# Tuning a minibinder against a DUF2007 domain-containing protein

The target, a DUF2007 domain-containing protein from unclassified Eubacteriales: MDTFRIKLDNQFEAELYTNILDEESIPHVLITNNSLTYNGIFELTMGWGCIEIPIEHEKKALMLYKALKDSFNKEEI

The 94-residue starting binder: SEKKIKKRIQKRVLREMARFIKRRSPNDDSREALRLIEEFLRADKGGDDEAKKSLLRRALRLLILILKSTNHNDKDARIVIIAFRRMVRRKARQ

Predicted structure:
Amino acid sequence: MDTFRIKLDNQFEAELYTNILDEESIPHVLITNNSLTYNGIFELTMGWGCIEIPIEHEKKALMLYKALKDSFNKEEI
Amino acid sequence: SEKKIKKRIQKRVLREMARFIKRRSPNDDSREALRLIEEFLRADKGGDDEAKKSLLRRALRLLILILKSTNHNDKDARIVIIAFRRMVRRKARQ
């Protein structure tokens, strides 16, 4: 099964995004430094973590992620 | 539509920020901040904009007090409160 990954910056972002994906019935696997490697080393190489999603959901998953990030970070010029 | 989804996500972000802070700092201030944010989200779309902005400013004030009173080690709570402040400032300019 072909998948893609979205980088997650912190625990709040991870919790929020996984809840949104659950509501939209989009399958996913959350990958954190606690689930793969020793905490410090994993965080330096991948950041906080990522989420792996089947490629057939890519368009919708990315739209939802962008909407989430826009709520956090969008600044007006 | 994409615009409706974006607005739904924005409301979800606000609610989940308040819930997150309440879980990390369960006290009267975080409970009241959650109540204020929930009141903001229920407010009539065509209602008084200043009353709605006042709710967010009051919630922000409480969250900043929580930020100052926490033991500097809750980095995730700090990230969330700073992001909430940014969102409140953005809405004040609208």

The site is largely helical. The target offers nonpolar side chains at F12, L16, I20 and F72, acidic ones at E15, E23 and E24, and a loop from K74 to I77. The binder meets it with helices 1 and 4. All structures here are models, and every verdict on binding comes from computation rather than experiment.

Each variant is compared with the working design, the best found up to that point. Mutations always refer to the binder.

## 1. What does V80I do?

The predicted effect is negative. In helix 4, valine and isoleucine both rest against target F12, so the extra carbon finds no new partner. Binder R12 gains target L16, but contacts with target N10, E15 and L68 disappear, suggesting that the added bulk shifts the fit.

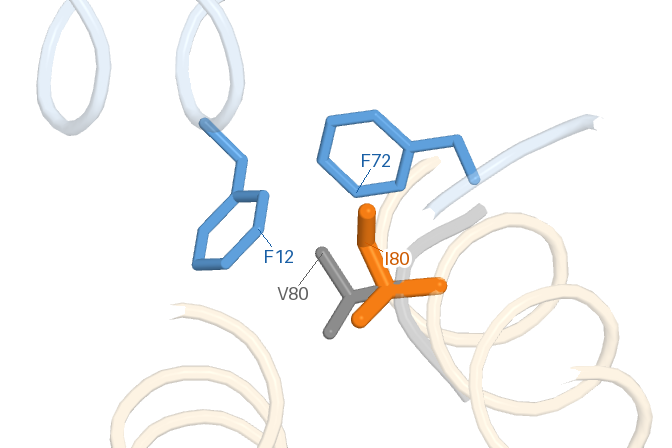
V80I beside target F12 and F72, with the old side chain in gray, the new one in orange and target residues in blue. Throughout, dashed lines are the polar contacts of just the one model drawn; the text follows the consensus of the predictions, so the two can differ.

## 2. How does R90H fare?

It has a negative predicted effect. From helix 4, arginine hydrogen-bonds to the backbone of target S71 and K74. Histidine only grazes target E75, probably because it is too short to make those bonds.

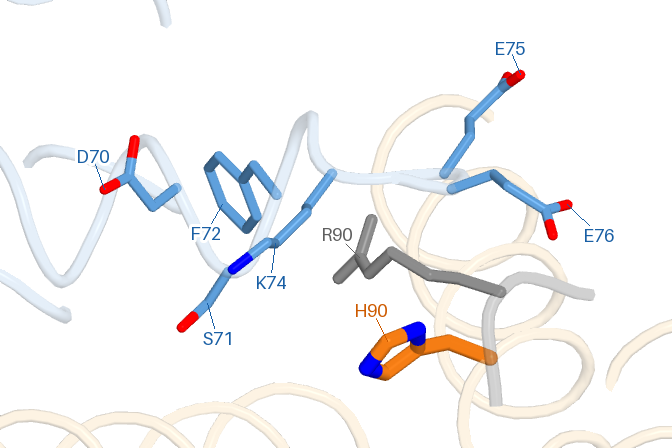
R90H with target D70, S71, F72 and K74 to E76.

## 3. What comes of D76N?

The prediction is negative. Aspartate and asparagine both make only glancing contact from helix 4 with target N10 and Q11. Other binder residues lose contacts with target N10, F12 and E15, but why removing this charge would cause that is unclear.

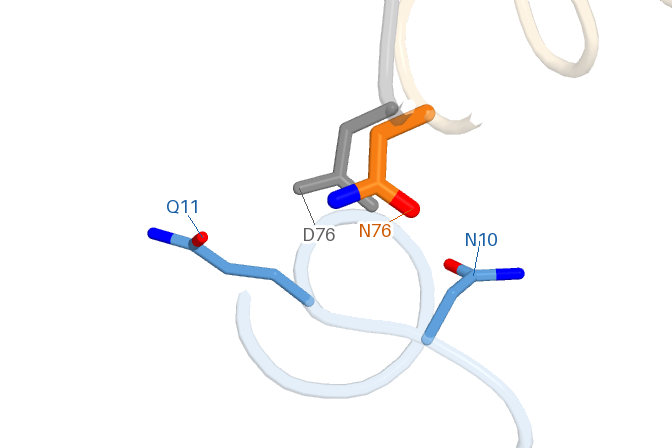
D76N near target N10 and Q11.

## 4. What happens with A83W?

Here the predicted effect is negative. Alanine in helix 4 sits against target F72, and tryptophan reaches target F12 as well. However, binder R86 loses its hydrogen bond to the F72 backbone, and contacts with target N10 and E15 vanish. The large ring may wedge the surfaces apart.

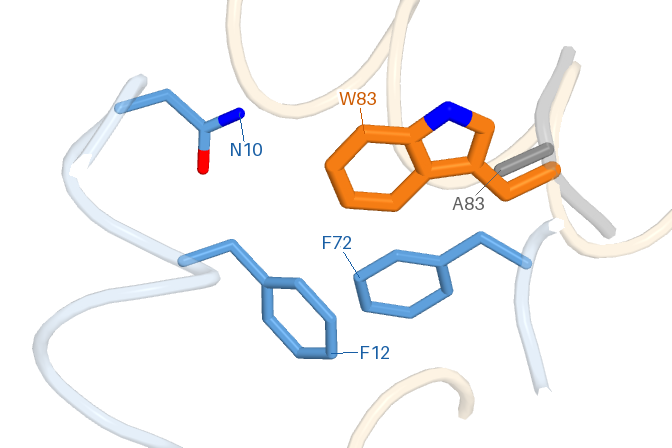
A83W with target N10, F12 and F72.

## 5. What does R12K change?

The predicted effect is positive, and R12K enters the working design. Arginine in helix 1 forms a salt bridge with target E23. Lysine keeps it, lays its carbon chain along target L16, N19 and I20, and hydrogen-bonds to N19. Its slimmer tip seems to suit this spot, where nonpolar surface adjoins an acid. Elsewhere, binder R93 gains a salt bridge to target E75, while binder K6 loses one to target D70.

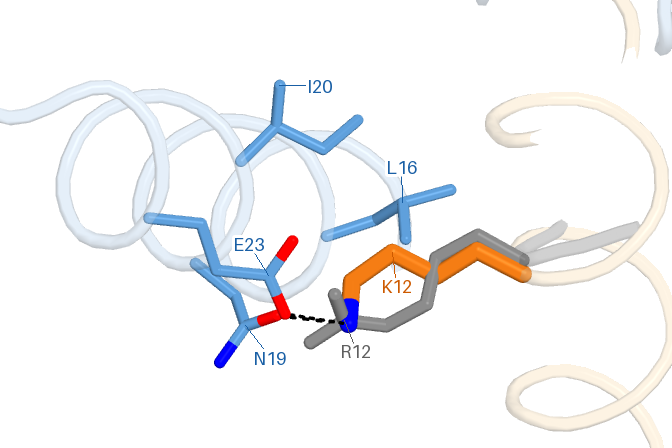
R12K among target L16, N19, I20 and E23.

## 6. How does E16L+R93K turn out?

The predicted effect is strongly negative. In helix 1, glutamate lies against target F12 and L16, whereas leucine exchanges F12 for target N19. In helix 4, the shorter lysine gives up arginine's salt bridge with target E75. Binder K12 also slips off target L16. Either mutation could be responsible.

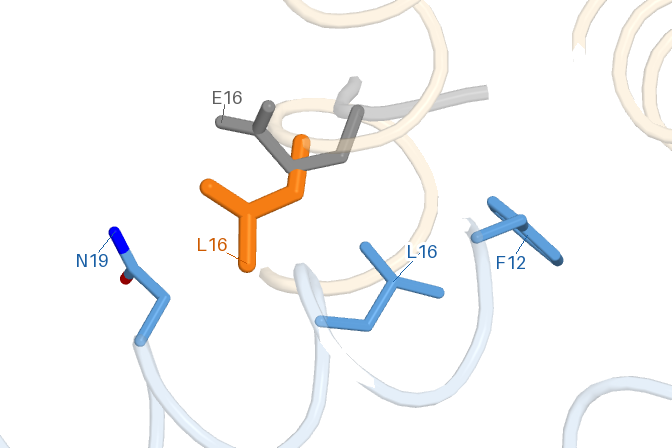
E16L with target F12, L16 and N19.

## 7. What about A83I?

This variant's predicted effect is negative. Isoleucine presses on target F72, which alanine only brushes in the working design. Contacts with target Q11 and E15 appear, but binder M17 loses F72 and binder V13 loses target S71. As with tryptophan, bulk here seems to displace useful neighboring contacts.

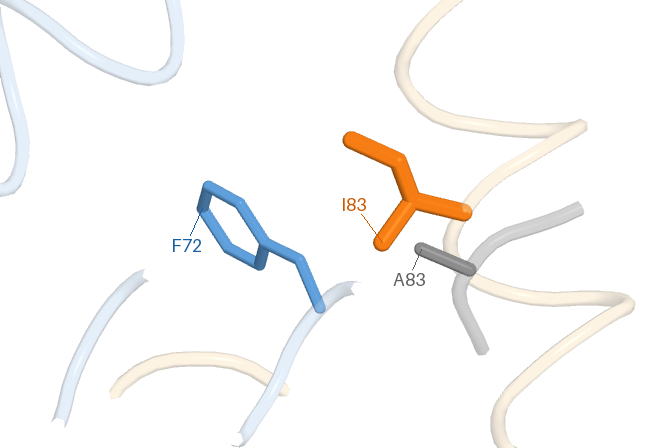
A83I next to target F72.

## 8. What does F20Q+A83G+R90M do?

The prediction is sharply negative. The complex cannot be modelled reliably, so the new contacts are unknown. The mutations remove a helix 1 ring that rests on target F12, put flexible glycine into helix 4, and take away arginine's hydrogen bonds to the target backbone. Any of these could contribute.

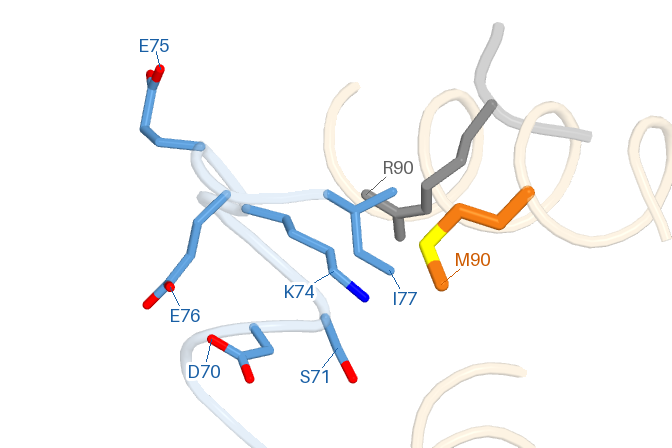
R90M with target D70, S71 and K74 to I77.

## 9. How does K6F+V13T fare?

With a positive predicted effect, this helix 1 pair joins the working design. Lysine 6 hardly reaches target A67, while phenylalanine covers target M63, K66 and A67. Threonine 13 keeps valine's contacts with target L16 and S71 but drops F72, and binder R93 loses its salt bridge to target E75. The ring's wider footprint is a plausible source of the gain, though neither mutation is tested alone.

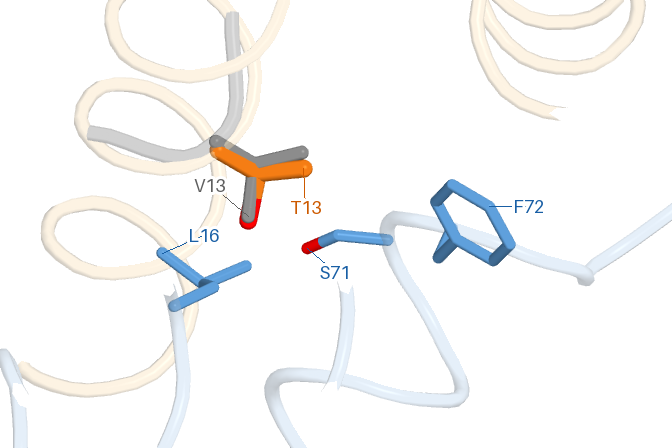
V13T with target L16, S71 and F72.

## 10. What follows from V80L+R90Q?

A large negative effect is predicted, and no trustworthy binding arrangement emerges. In the working design, binder V80 meets target F12 and binder R90 hydrogen-bonds to the backbone of target S71. Each helix 4 position has already fared worse with a different single mutation, so both are suspects.

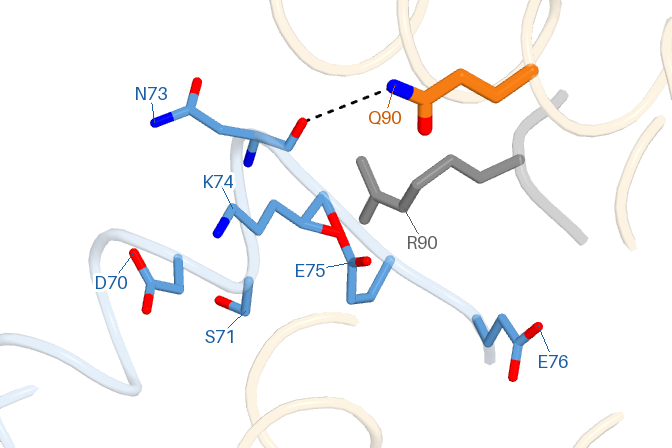
R90Q with target D70, S71 and N73 to E76.

## 11. What does I79Y+M87G bring?

This helix 4 pair has a negative predicted effect. Tyrosine keeps isoleucine's contact with target F72 and adds target N10. Methionine 87 skims target S71, and glycine skims N73 instead. The contacts do not explain the decline, though glycine may destabilize the helix.

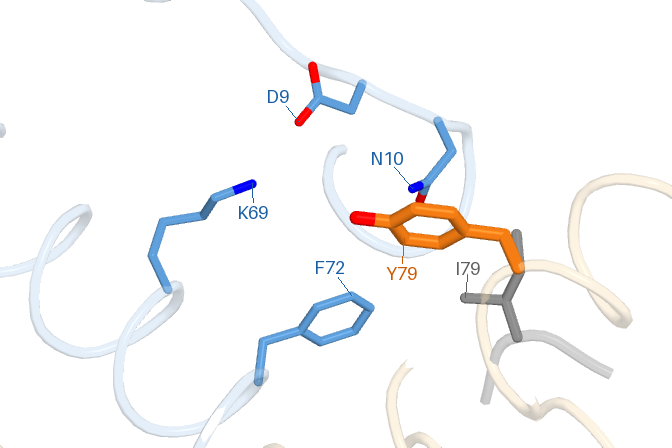
I79Y with target D9, N10, K69 and F72.

## 12. What is the effect of Q10E?

The predicted effect is neutral, so the working design stays as it is. Glutamine and glutamate in helix 1 both touch target S71 only lightly, and the added charge finds no partner.

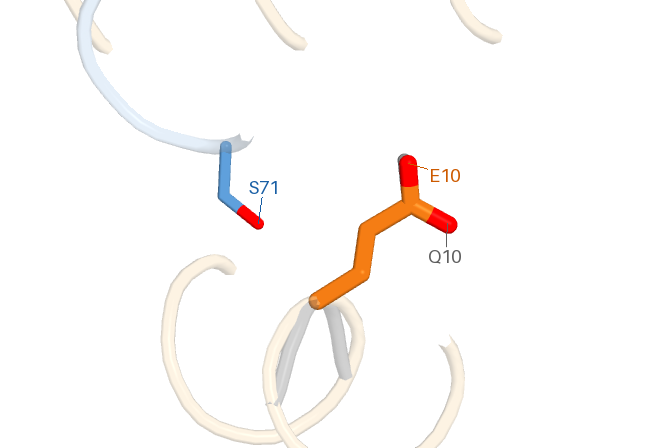
Q10E near target S71.

## 13. How does K12N+A83R come out?

Its predicted effect is heavily negative. Asparagine 12 only grazes target L16 and I20, losing lysine's hydrogen bond to target N19 and salt bridge to target E23. Arginine 83 contacts target F72, as alanine does. New polar links to target S71 and E76 do not compensate. Both the shortened side chain at 12 and the added bulk at 83 may hurt.

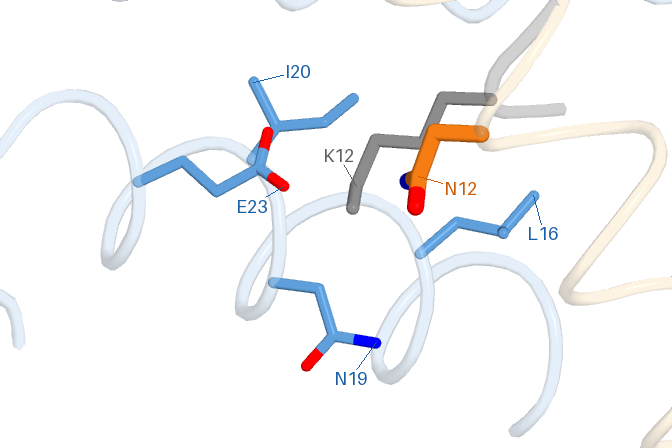
K12N with target L16, N19, I20 and E23.

## 14. What happens with K45S+S54R+N71D?

The prediction comes out negative. Binder positions 45 and 71 lie in loops and 54 in helix 3, and none has lasting contact with the target before or after. Binder R90 even gains contact with target E75, so the interface offers no clear explanation.

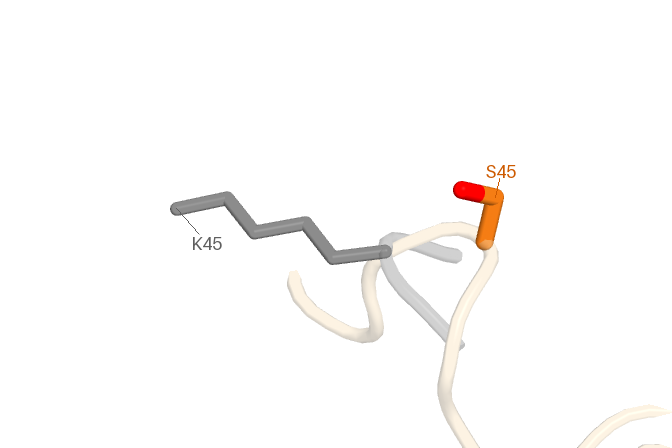
K45S, with the old binder laid onto the new pose and no target residue close enough to draw.

## 15. What does K11R do?

The predicted effect is negligible, and the mutation is not kept. Neither lysine nor arginine at this helix 1 position engages the target. Binder F6 loses target M63 at no evident cost.

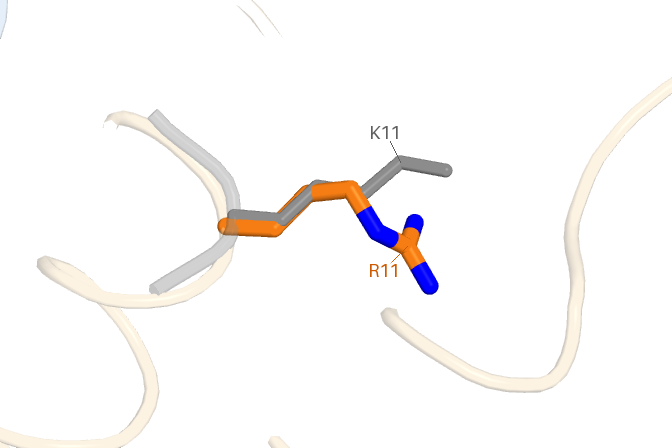
K11R, with no target residue near enough to show.

## 16. How does E16M+K22L+R89E fare?

The predicted effect is positive, and all three mutations pass into the working design. Methionine 16 keeps glutamate's contacts with target F12 and L16 and adds target E15 and N19. Unlike leucine, its flexible chain reaches N19 without leaving F12, and it removes a negative charge near target E15.

Positions 22 in helix 1 and 89 in helix 4 stay off the interface. Binder T13 gains a hydrogen bond to target S71 and binder R90 one to the backbone of target F72, while contacts with target M63 lapse. Methionine is the likeliest contributor, but its share is not isolated.

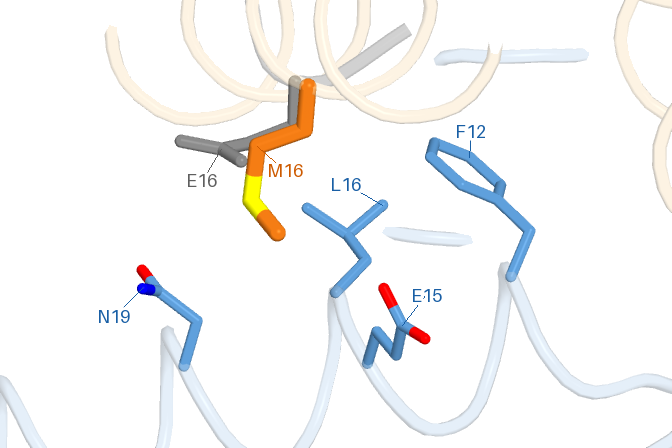
E16M with target F12, E15, L16 and N19.

## 17. What comes of K12R+F20L?

The predicted effect is very negative, with a model too uncertain to read contacts from. Both mutations alter helix 1. The first reverses the favorable R12K, and the second removes a ring spanning target Q11, F12 and E15. Leucine may cover that patch poorly, but the two effects cannot be separated.

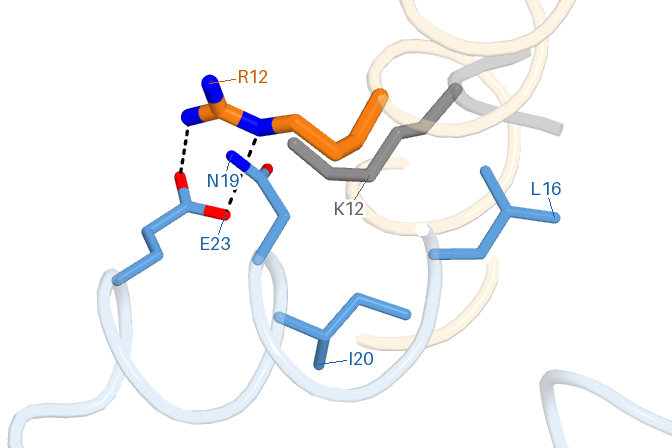
K12R with target L16, N19, I20 and E23.

## 18. What does M17A change?

The prediction is neutral, and methionine stays. In helix 1 it touches target F12 and F72, while alanine retains only F12. Binder I79 loses target N10, but binder I5 gains target M63 and binder M87 gains target S71, which may offset the losses.

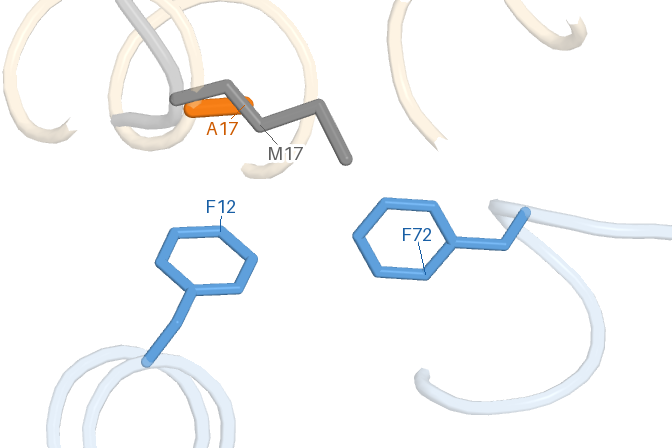
M17A with target F12 and F72.

## 19. How does K11R+R24K+R85Q turn out?

Predicted binding is essentially unchanged, and the variant is not adopted. Positions 11 in helix 1 and 85 in helix 4 remain clear of the target, and lysine 24 brushes target Q11 just as arginine does. Binder I5 picks up target M63 without apparent benefit.

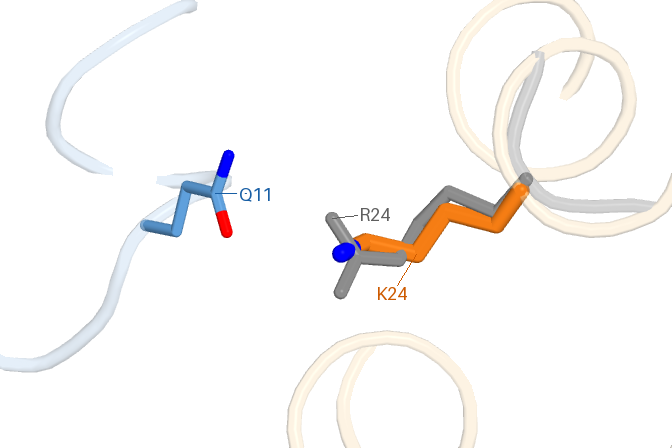
R24K near target Q11.

## What does this target want from a binder?

The best design is variant 16, which carries K6F+R12K+V13T+E16M+K22L+R89E. Its interface is modelled with confidence, and its predicted binding is far better than that of the starting binder.

Its sequence: SEKKIFKRIQKKTLRMMARFILRRSPNDDSREALRLIEEFLRADKGGDDEAKKSLLRRALRLLILILKSTNHNDKDARIVIIAFRRMVERKARQ

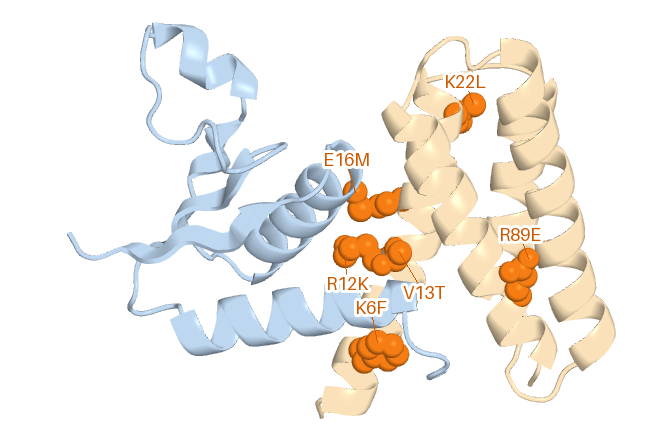
The final complex, with the target in pale blue, the binder in pale orange and side chains that differ from the start as orange spheres.

On helix 1, the predictions favor lysine at 12, which combines nonpolar contact with target L16 and I20, a hydrogen bond to N19 and a salt bridge to E23. This is the only gain traced to a single mutation. They also favor a design with an aromatic ring at 6 near target A67, a small hydroxyl-bearing residue at 13 by target S71, and flexible methionine at 16 over target F12 and L16, although these arrive in combinations. Phenylalanine at 20 appears worth keeping, since both variants that replace it, alongside other mutations, fare much worse. Binder R8 and R23 supply salt bridges to target E24 and E15 but are never varied.

On helix 4, the predictions favor compact side chains against the target's aromatic rings: valine at 80 by F12 and alanine at 83 by F72. They also prefer aspartate to asparagine at 76, and a long hydrogen-bond donor, arginine, at 90 to reach the target backbone.

They disfavor extra bulk at 80 or 83, shorter side chains at 90 and, less certainly, glycine in helix 4. Binder positions 10, 11 and 17 tolerate the mutations tried, but distance from the interface does not guarantee that a change is harmless.